The target was a polymerase nucleotidyl transferase domain-containing protein from an Actinomycetes bacterium, and its site spanned strands, helices and loops bearing both charged and nonpolar side chains. The binder was a nanobody of 119 residues. Every structure and outcome described here reflects a computational prediction, and none was measured in a laboratory.

Target sequence: MDAAIVVGLQKAKAAFPGADLIVFGSQARGSLRPGSDLDVCALFPTLTKDAFELAYDVSTEIHRHLDLALDVVVCDRQQFNARSQETWTLEYQIRAEGVIV

Starting nanobody sequence: EVQLVESGGGVVQPGGSLRLSCAASGSTRGLILMAWYRQAPGKQRELVALILRSGSTYSADSVKGRFTISRVNAKDTVYLQMNSLRPEDTALYYCYMQTYRGTGPVDYWGQGTLVTVSS

Folding the sequences together gives this model.
Amino acid sequence: MDAAIVVGLQKAKAAFPGADLIVFGSQARGSLRPGSDLDVCALFPTLTKDAFELAYDVSTEIHRHLDLALDVVVCDRQQFNARSQETWTLEYQIRAEGVIV
Amino acid sequence: EVQLVESGGGVVQPGGSLRLSCAASGSTRGLILMAWYRQAPGKQRELVALILRSGSTYSADSVKGRFTISRVNAKDTVYLQMNSLRPEDTALYYCYMQTYRGTGPVDYWGQGTLVTVSS
């Protein structure tokens, strides 16, 4: 994964205490092409506001540091842990292939 | 509320092709992904392919190179193009959508469309 992406994500993570950012999809597999979206899971200890609004906030903060197309999904840690045990879920794929920033 | 309606299943010979369609009714605001799952008799439901809101796609290894998921930019319809079909692809194929609702994800499932690959 590009060092500039790692640094930008680490800077954005600082705005969200207790959260992890996990890169998944083509960037995690090293197959990202120019112009492809960066797929990010923002994993919070608990969600204190509407998940759609929080995803927007995380996207906005990442864009302060990176000029890339984004797709941000958010989960709380308990929901992520439970859902990632089921092989049919996106959380399972993120656990299997994701890169923690 | 989202409702999902699948179509395009049927009986096809090995090596044949089918295209599944899934129409979503309702708002796509908060969409995380759309996907196709399948379940053969006596087996667990398994992911076939998914497409994120961004257009990024993922496919199961068993169908990689043969099946393609796509979504029209109008955002209410997802397709599964199934080529080079094999008897082991016989299953009930479910359309799936995940959205945000409040603080958690919400899963929506269609009723399924049957695909039978048999000579």
């Amino acid at each position: 994964m590009d060092a500039a992406i790692v640094v930008g994500l680490q800077k954005a993570k600082a705005a969200f205490p207790g959260a992890d950012l996990i890169v998944f999809g083509s960037q995690a597999r090293g197959s990202l092409r120019p112009g492809s979206d960066l797929d990010v899971c923002a994993l919070f200890p608990t969600l204190t506001k509407d998940a759609f609004e929080l995803a927007y906030d995380v996207s906005t903060e990442i864009h302060r540091h990176l000029d890339l197309a984004l797709d941000v999904v958010v989960c709380d840690r308990q929901q992520f842990n439970a859902r990632s045990q089921e092989t049919w879920t996106l959380e399972y794929q993120i656990r299997a292939e994701g890169v923690i920033v | 509320e989202v409702q999902l309606v699948e179509s395009g299943g049927g009986v096809v010979q090995p090596g044949g092709s089918l295209r599944l369609s899934c129409a979503a009714s309702g708002s796509t605001r908060g969409l995380i992904l759309m996907a196709w799952y399948r379940q053969a008799p006596g087996k667990q439901r398994e992911l076939v392919a998914l497409i994120l809101r961004s257009g990024s796609t993922y496919s199961a290894d068993s169908v990689k190179g043969r099946f393609t998921i796509s979504r029209v930019n109008a955002k209410d319809t997802v397709y599964l193009q199934m080529n080079s079909l094999r008897p082991e692809d016989t299953a009930l194929y479910y359309c799936y959508m995940q959205t945000y609702r409040g603080t958690g994800p919400v899963d929506y499932w269609g009723q399924g469309t049957l695909v039978t690959v048999s000579s």

Residues were numbered sequentially along each chain, without an antibody numbering scheme, and belong to the binder unless assigned to the target. In the starting model, CDR2 lay against the target's F24 and its acidic D37, D39 and D71. CDR3 stretched from the target's A51 and F52 to its R83 and W88, while CDR1 and the framework added contacts of their own. Each mutant was built on the best design so far, the incumbent, and was compared with it.

L52H+G102W was predicted to be strongly unfavorable for binding. L52, in CDR2, had packed against the target's F24 and D39, and G102, in CDR3, had shared a backbone hydrogen bond with the target's A51. The mutant could not be placed on the target with confidence. A more polar residue at 52 or a bulky one at 102 might have been responsible, but the two effects could not be separated.

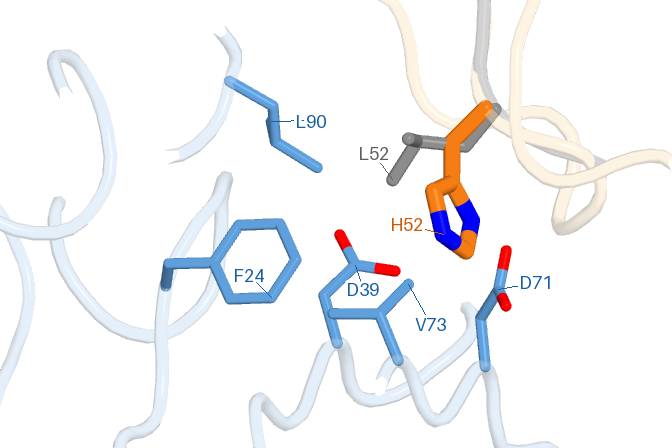
L52H, laid onto the earlier design's pose near target F24, D39 and D71, with the old side chain gray, the new one orange and target residues blue. Here and below, any dashes link polar atoms that lie close in one sampled model; the text counts only contacts that most of the models share.

In silico, the affinity of the P105G+D107Y mutant declined sharply relative to the incumbent. Both swaps lay in CDR3, where P105 had rested against the target's R83 and D107 had formed a salt bridge with that arginine while packing on the target's W88. Again no reliable pose emerged. Losing the charge and loosening the loop were both plausible causes.

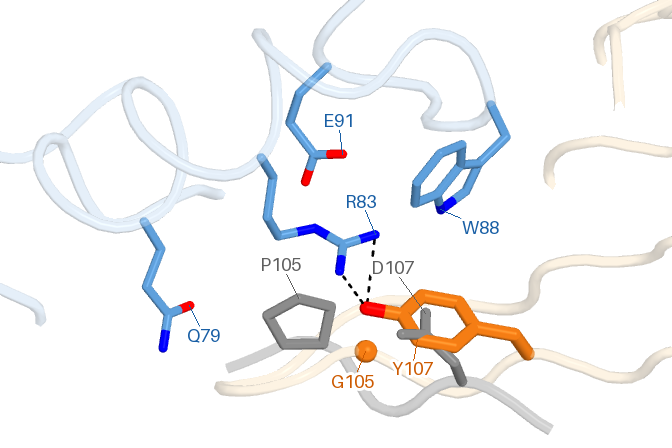
P105G+D107Y with target Q79, R83, W88 and E91.

Incorporating P105T was predicted to boost affinity greatly. The proline's packing against the target's R83 gave way to a hydrogen bond between threonine and the target's Q79. Threonine offers a hydroxyl and a backbone NH, both of which proline lacks, and these probably suited so polar a surface. This mutant became the incumbent.

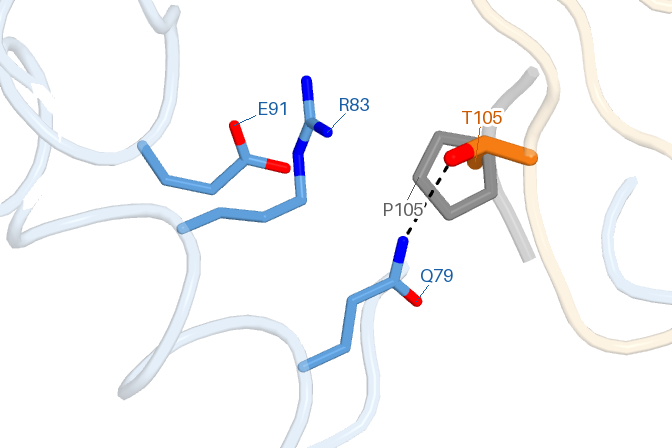
P105T with target Q79, R83 and E91.

As for R53K, the mutant was modelled to bind much as the incumbent did. In the incumbent this CDR2 arginine only grazed the target's D71, and lysine made similarly faint contact with the target's D71 and F52. The swap kept a long, positive side chain and apparently disturbed little. It was not retained.

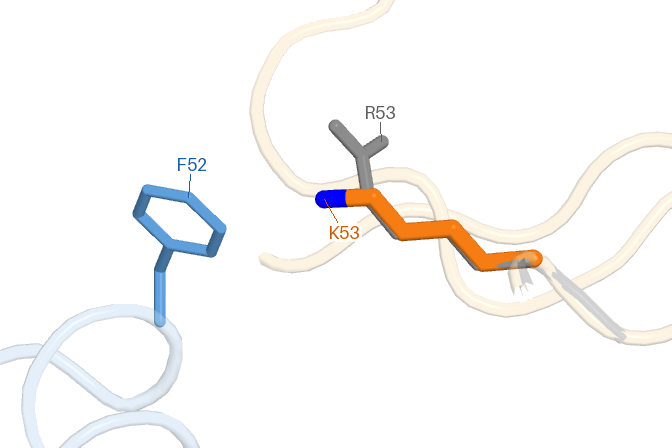
R53K with target F52.

The Y100V mutant was expected to lose much of its affinity for the target. Y100, in CDR3, had packed against the target's A51, F52, A55 and V74 and hydrogen-bonded to the backbone of that valine. V100 reached only the target's A51, and several CDR2 contacts shifted as well. Valine was presumably too short to fill this nonpolar pocket, and it had no hydroxyl to offer the backbone.

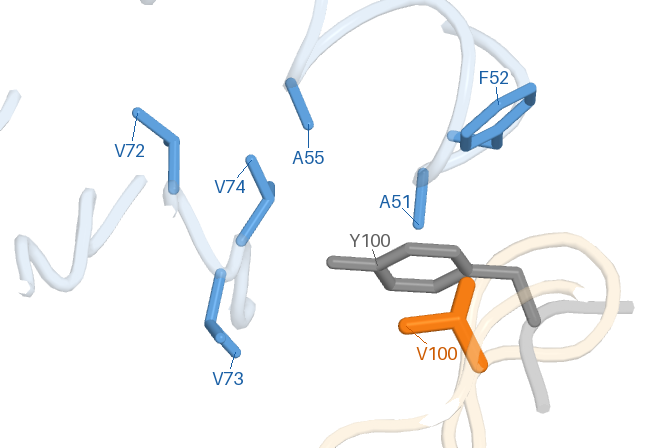
Y100V with target A51, F52, A55 and V74.

G55P+Y96F, within the binding region, had a neutral predicted influence on binding. Glycine and proline at 55, in CDR2, both merely brushed the target's D37. In CDR3, the packing of Y96 on the target's W88 was lost with phenylalanine, while L50 gained packing on the target's L90 and the R53 backbone bonded to the target's D71. These changes may have offset one another, and neither swap was kept.

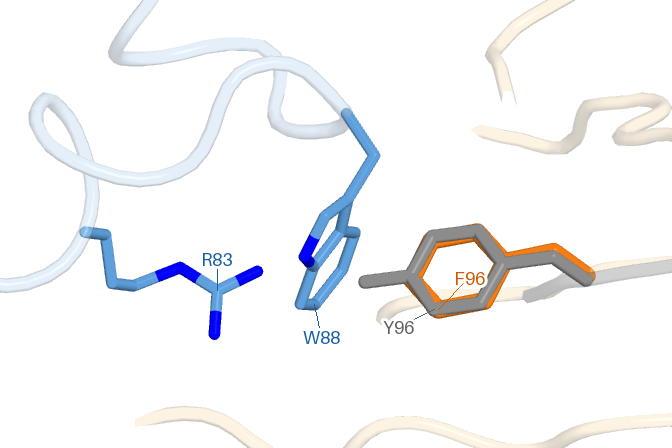
Y96F with target R83 and W88.

T57I+Q98Y was predicted to be favorable for binding. T57, in CDR2, had only skimmed the target's R29, and isoleucine made no lasting contact. In CDR3, Q98 had hardly reached the target's R83 and E91, whereas tyrosine packed against and hydrogen-bonded to both. A ring with a polar tip suits such a charged pair, making Y98 the likelier source of the gain, although neither swap was tested alone. Both passed into the new incumbent.

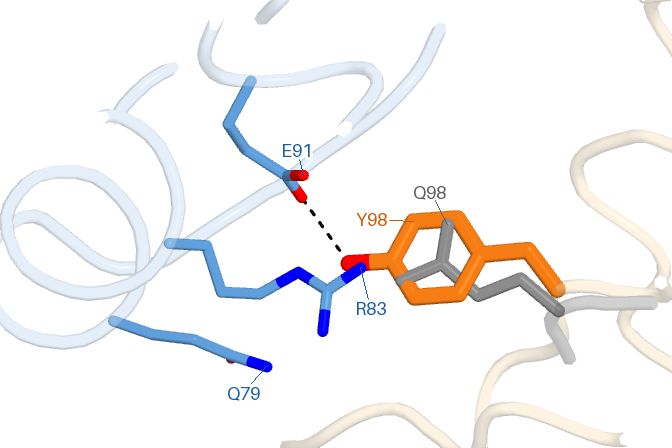
Q98Y with target Q79, R83 and E91.

Y100V was then made on this background, and its computed affinity fell far below the incumbent's. Valine touched the target's A51 and F52 but gave up the packing on the target's A55 and V74, along with the backbone hydrogen bond. The binder's R29 also lost a salt bridge to the target's D50, and CDR2 contacts rearranged. Evidently the tyrosine at 98 could not make up for the one removed at 100.

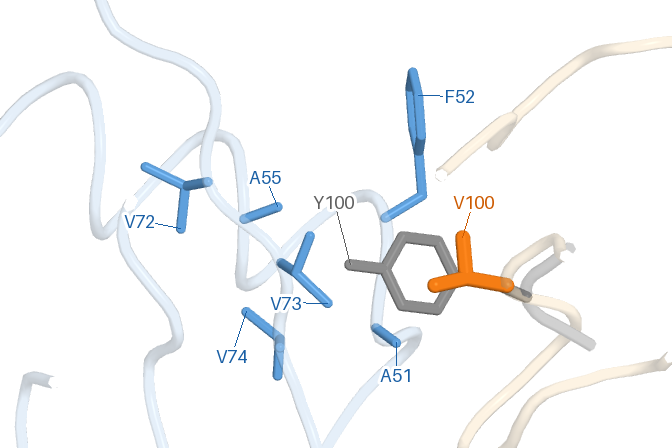
Y100V with target A51, F52, V72, V73 and V74.

Incorporating D107G was expected to reduce affinity severely. The aspartate's salt bridge to the target's R83 disappeared, and glycine made no steady contact in its place. This single swap pointed to the charge pair as a major support of the interface, though added flexibility in CDR3 may also have contributed.

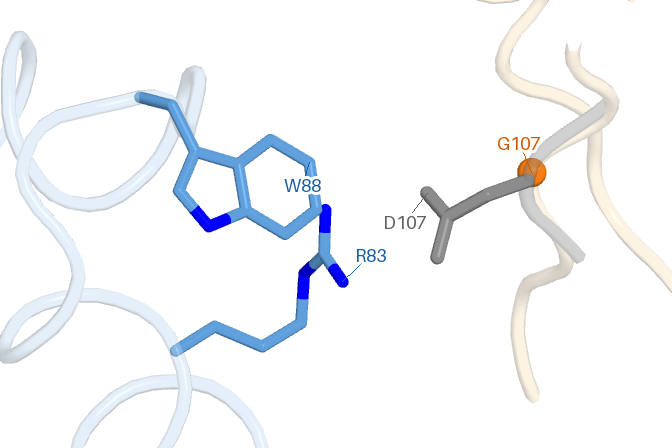
D107G with target R83 and W88.

With L50P, the nanobody was predicted to bind the target more loosely. L50, at the start of CDR2, had made only glancing contact with the target's L90, and proline made none that persisted. So small a loss hardly explained the result. Proline may instead have distorted the strand leading into the loop.

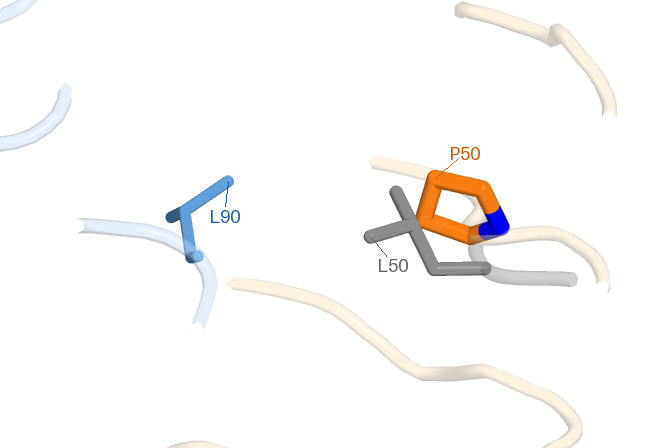
L50P with target L90.

The S56R mutant was expected to lose affinity for the target. S56, in CDR2, had hydrogen-bonded to the target's D37 and D39. Arginine packed against both, formed a salt bridge with the target's D39, and hydrogen-bonded to the target's Q27 and D37 backbone. The richer contacts did not account for the decline. Possibly the small hydroxyl fitted these carboxylates better than a long side chain that was costly to immobilize and strip of water.

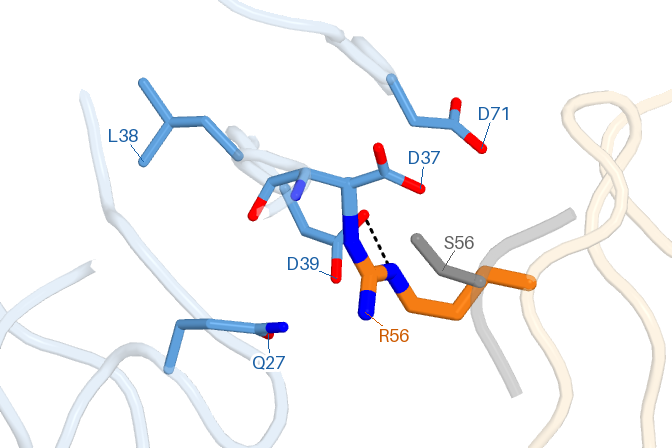
S56R with target Q27, D37, D39 and D71.

G102R, in the CDR3 part of the binding region, was computed to disfavor binding. The backbone hydrogen bond to the target's A51 survived and arginine added nothing to it, so the contacts left the loss unexplained. The loop may have needed the compactness or conformational freedom of glycine, which would also fit the earlier result with L52H+G102W.

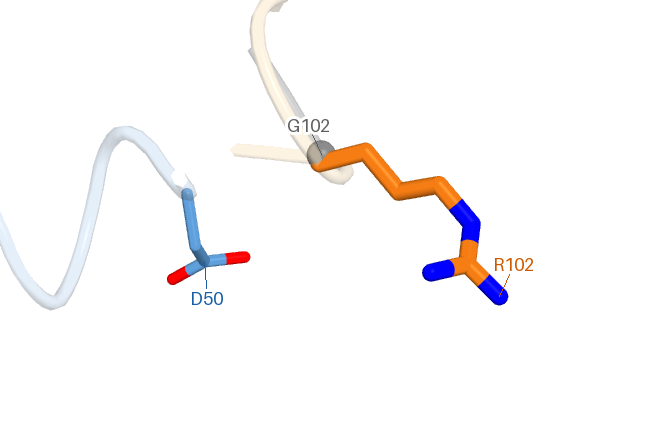
G102R with target D50.

R53E was predicted to be unfavorable for binding. Arginine had lightly touched the target's D71 and V72, and glutamate lightly touched only the aspartate. Since lysine had been tolerated here, charge seemed the likeliest cause: a carboxylate near the target's acidic patch could be repelled even without close contact.

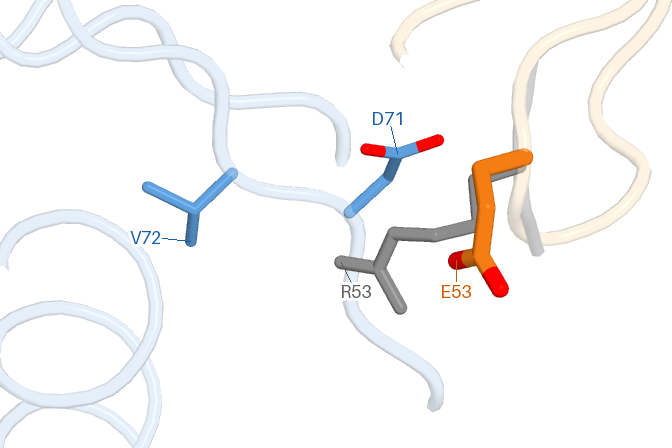
R53E with target D71 and V72.

In silico, the affinity of the D107V mutant dropped steeply relative to the incumbent. Valine scarcely met the target's R83 and could not form the salt bridge. In CDR2, L52 moved its packing from the target's D71 to L90, and S54 changed hydrogen-bonding partners. Because valine, like glycine, was so costly, the missing carboxylate seemed a better explanation than flexibility alone.

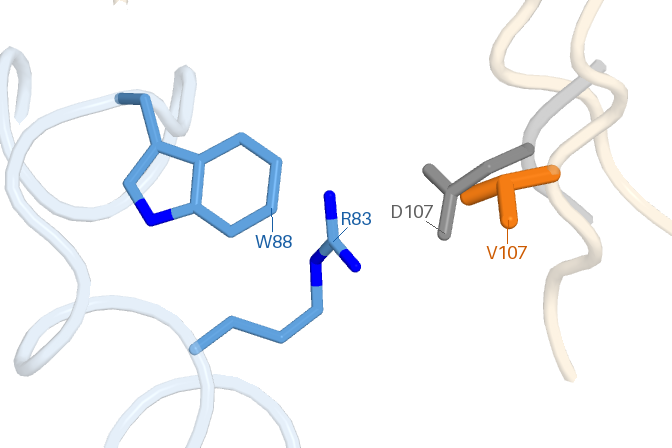
D107V with target R83 and W88.

Incorporating Y96W was predicted to cut affinity heavily. In this incumbent Y96 both hydrogen-bonded to the target's R83 and packed on the target's W88, but tryptophan kept only a faint contact with the arginine. Y98 also lost its hydrogen bond to the target's E91, and CDR2 contacts shifted. Phenylalanine had been tolerated in an earlier double mutant, so the bulk of the indole was a likelier culprit than the missing hydroxyl alone.

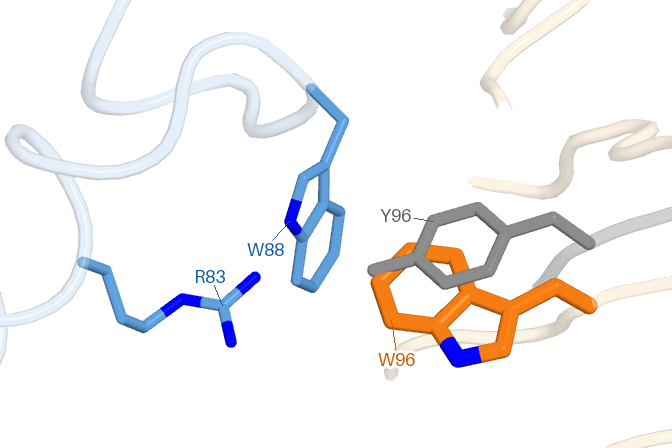
Y96W with target R83 and W88.

As for S54A, the mutant was modelled to bind the target more tightly. In CDR2, serine had hydrogen-bonded to the target's D37, D71 and L70 backbone. Alanine gave up the side-chain bonds, kept a backbone bond to the target's D71 and packed against that residue. The backbones of R53 and G55 now bonded to the same aspartate, and R53 packed on the target's F52. Removing the hydroxyl apparently let the loop settle around the carboxylate, and this mutant became the incumbent.

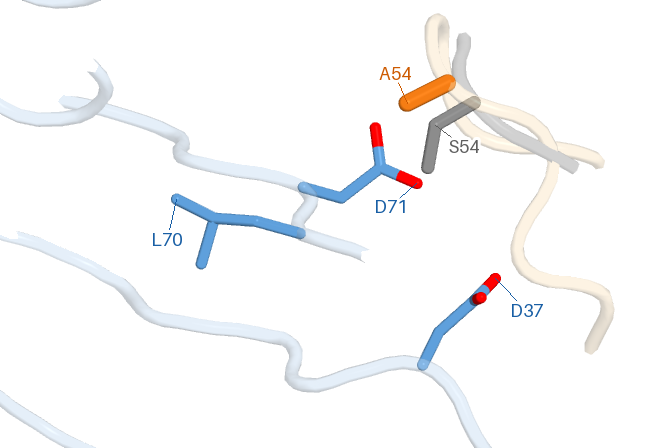
S54A with target D37, L70 and D71.

The R53N+D107Y mutant was expected to lose affinity. Asparagine at 53 surrendered the packing on the target's F52 and the backbone bond to the target's D71, which it now only grazed. Tyrosine at 107 exchanged the salt bridge for packing on the target's R83 and W88, and T103 gained contact with the target's K49. The new packing seemed insufficient to cover the losses, which could not be apportioned between the swaps.

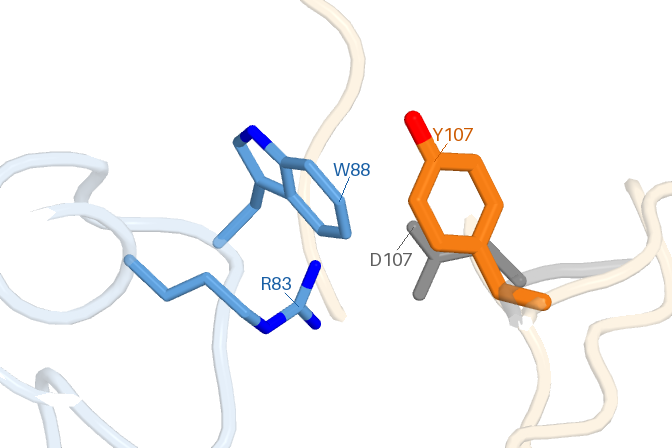
D107Y with target R83 and W88.

D107R, within the binding region, was computed to disfavor binding. It placed a positive charge close to the target's R83, although the new arginine packed on the target's R83 and W88 and formed a salt bridge with the target's E86. Y96 lost its hydrogen bond to the target's R83, and T105 turned from the target's Q79 to that arginine. The compensating contacts may explain why the predicted penalty was milder than with glycine or valine.

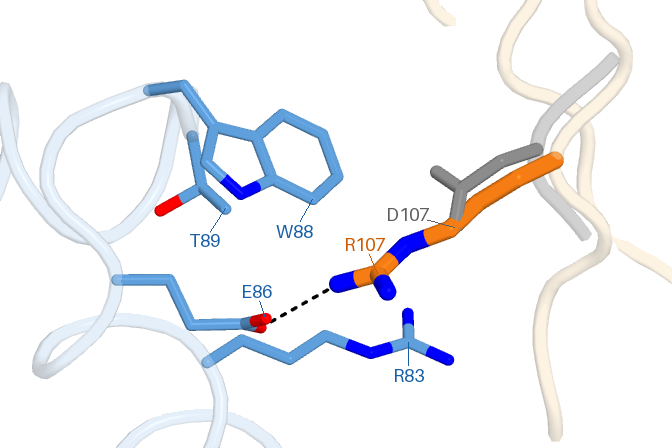
D107R with target R83, E86 and W88.

The best design overall therefore carried S54A+T57I+Q98Y+P105T. Its interface was modelled with confidence, and it was predicted to bind far better than the starting nanobody.

Final nanobody sequence: EVQLVESGGGVVQPGGSLRLSCAASGSTRGLILMAWYRQAPGKQRELVALILRAGSIYSADSVKGRFTISRVNAKDTVYLQMNSLRPEDTALYYCYMYTYRGTGTVDYWGQGTLVTVSS

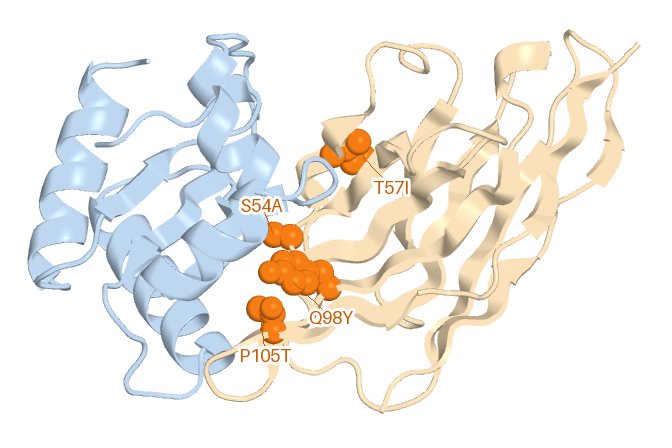
The whole final complex, with the target pale blue, the binder pale orange and the side chains that differ from the start shown as orange spheres.

Taken together, the predictions favored a CDR3 anchored in two places. One was the nonpolar pocket formed by the target's A51, F52, A55 and V74, which called for tyrosine at 100, with glycine nearby at 102. The other was the surface around the target's R83, which favored aspartate at 107 for the salt bridge, threonine at 105 to reach the target's Q79, a ring no larger than tyrosine at 96, and probably tyrosine at 98 to span the target's R83 and E91. Framework Y37 and W109 packed on the target's W88, and CDR1 R29, I32 and L33 added further contacts, but these positions were never varied.

At the target's acidic D37, D39 and D71, the predictions favored a compact CDR2, with alanine at 54, serine at 56 and backbone groups supplying much of the hydrogen bonding, alongside a long, positive residue at 53. They argued against shrinking Y100, replacing D107, enlarging Y96, placing proline at 50 or an acid at 53, and introducing arginine at 56 or 102. Around this acidic patch in particular, close fit appeared to matter more than additional side-chain bonds.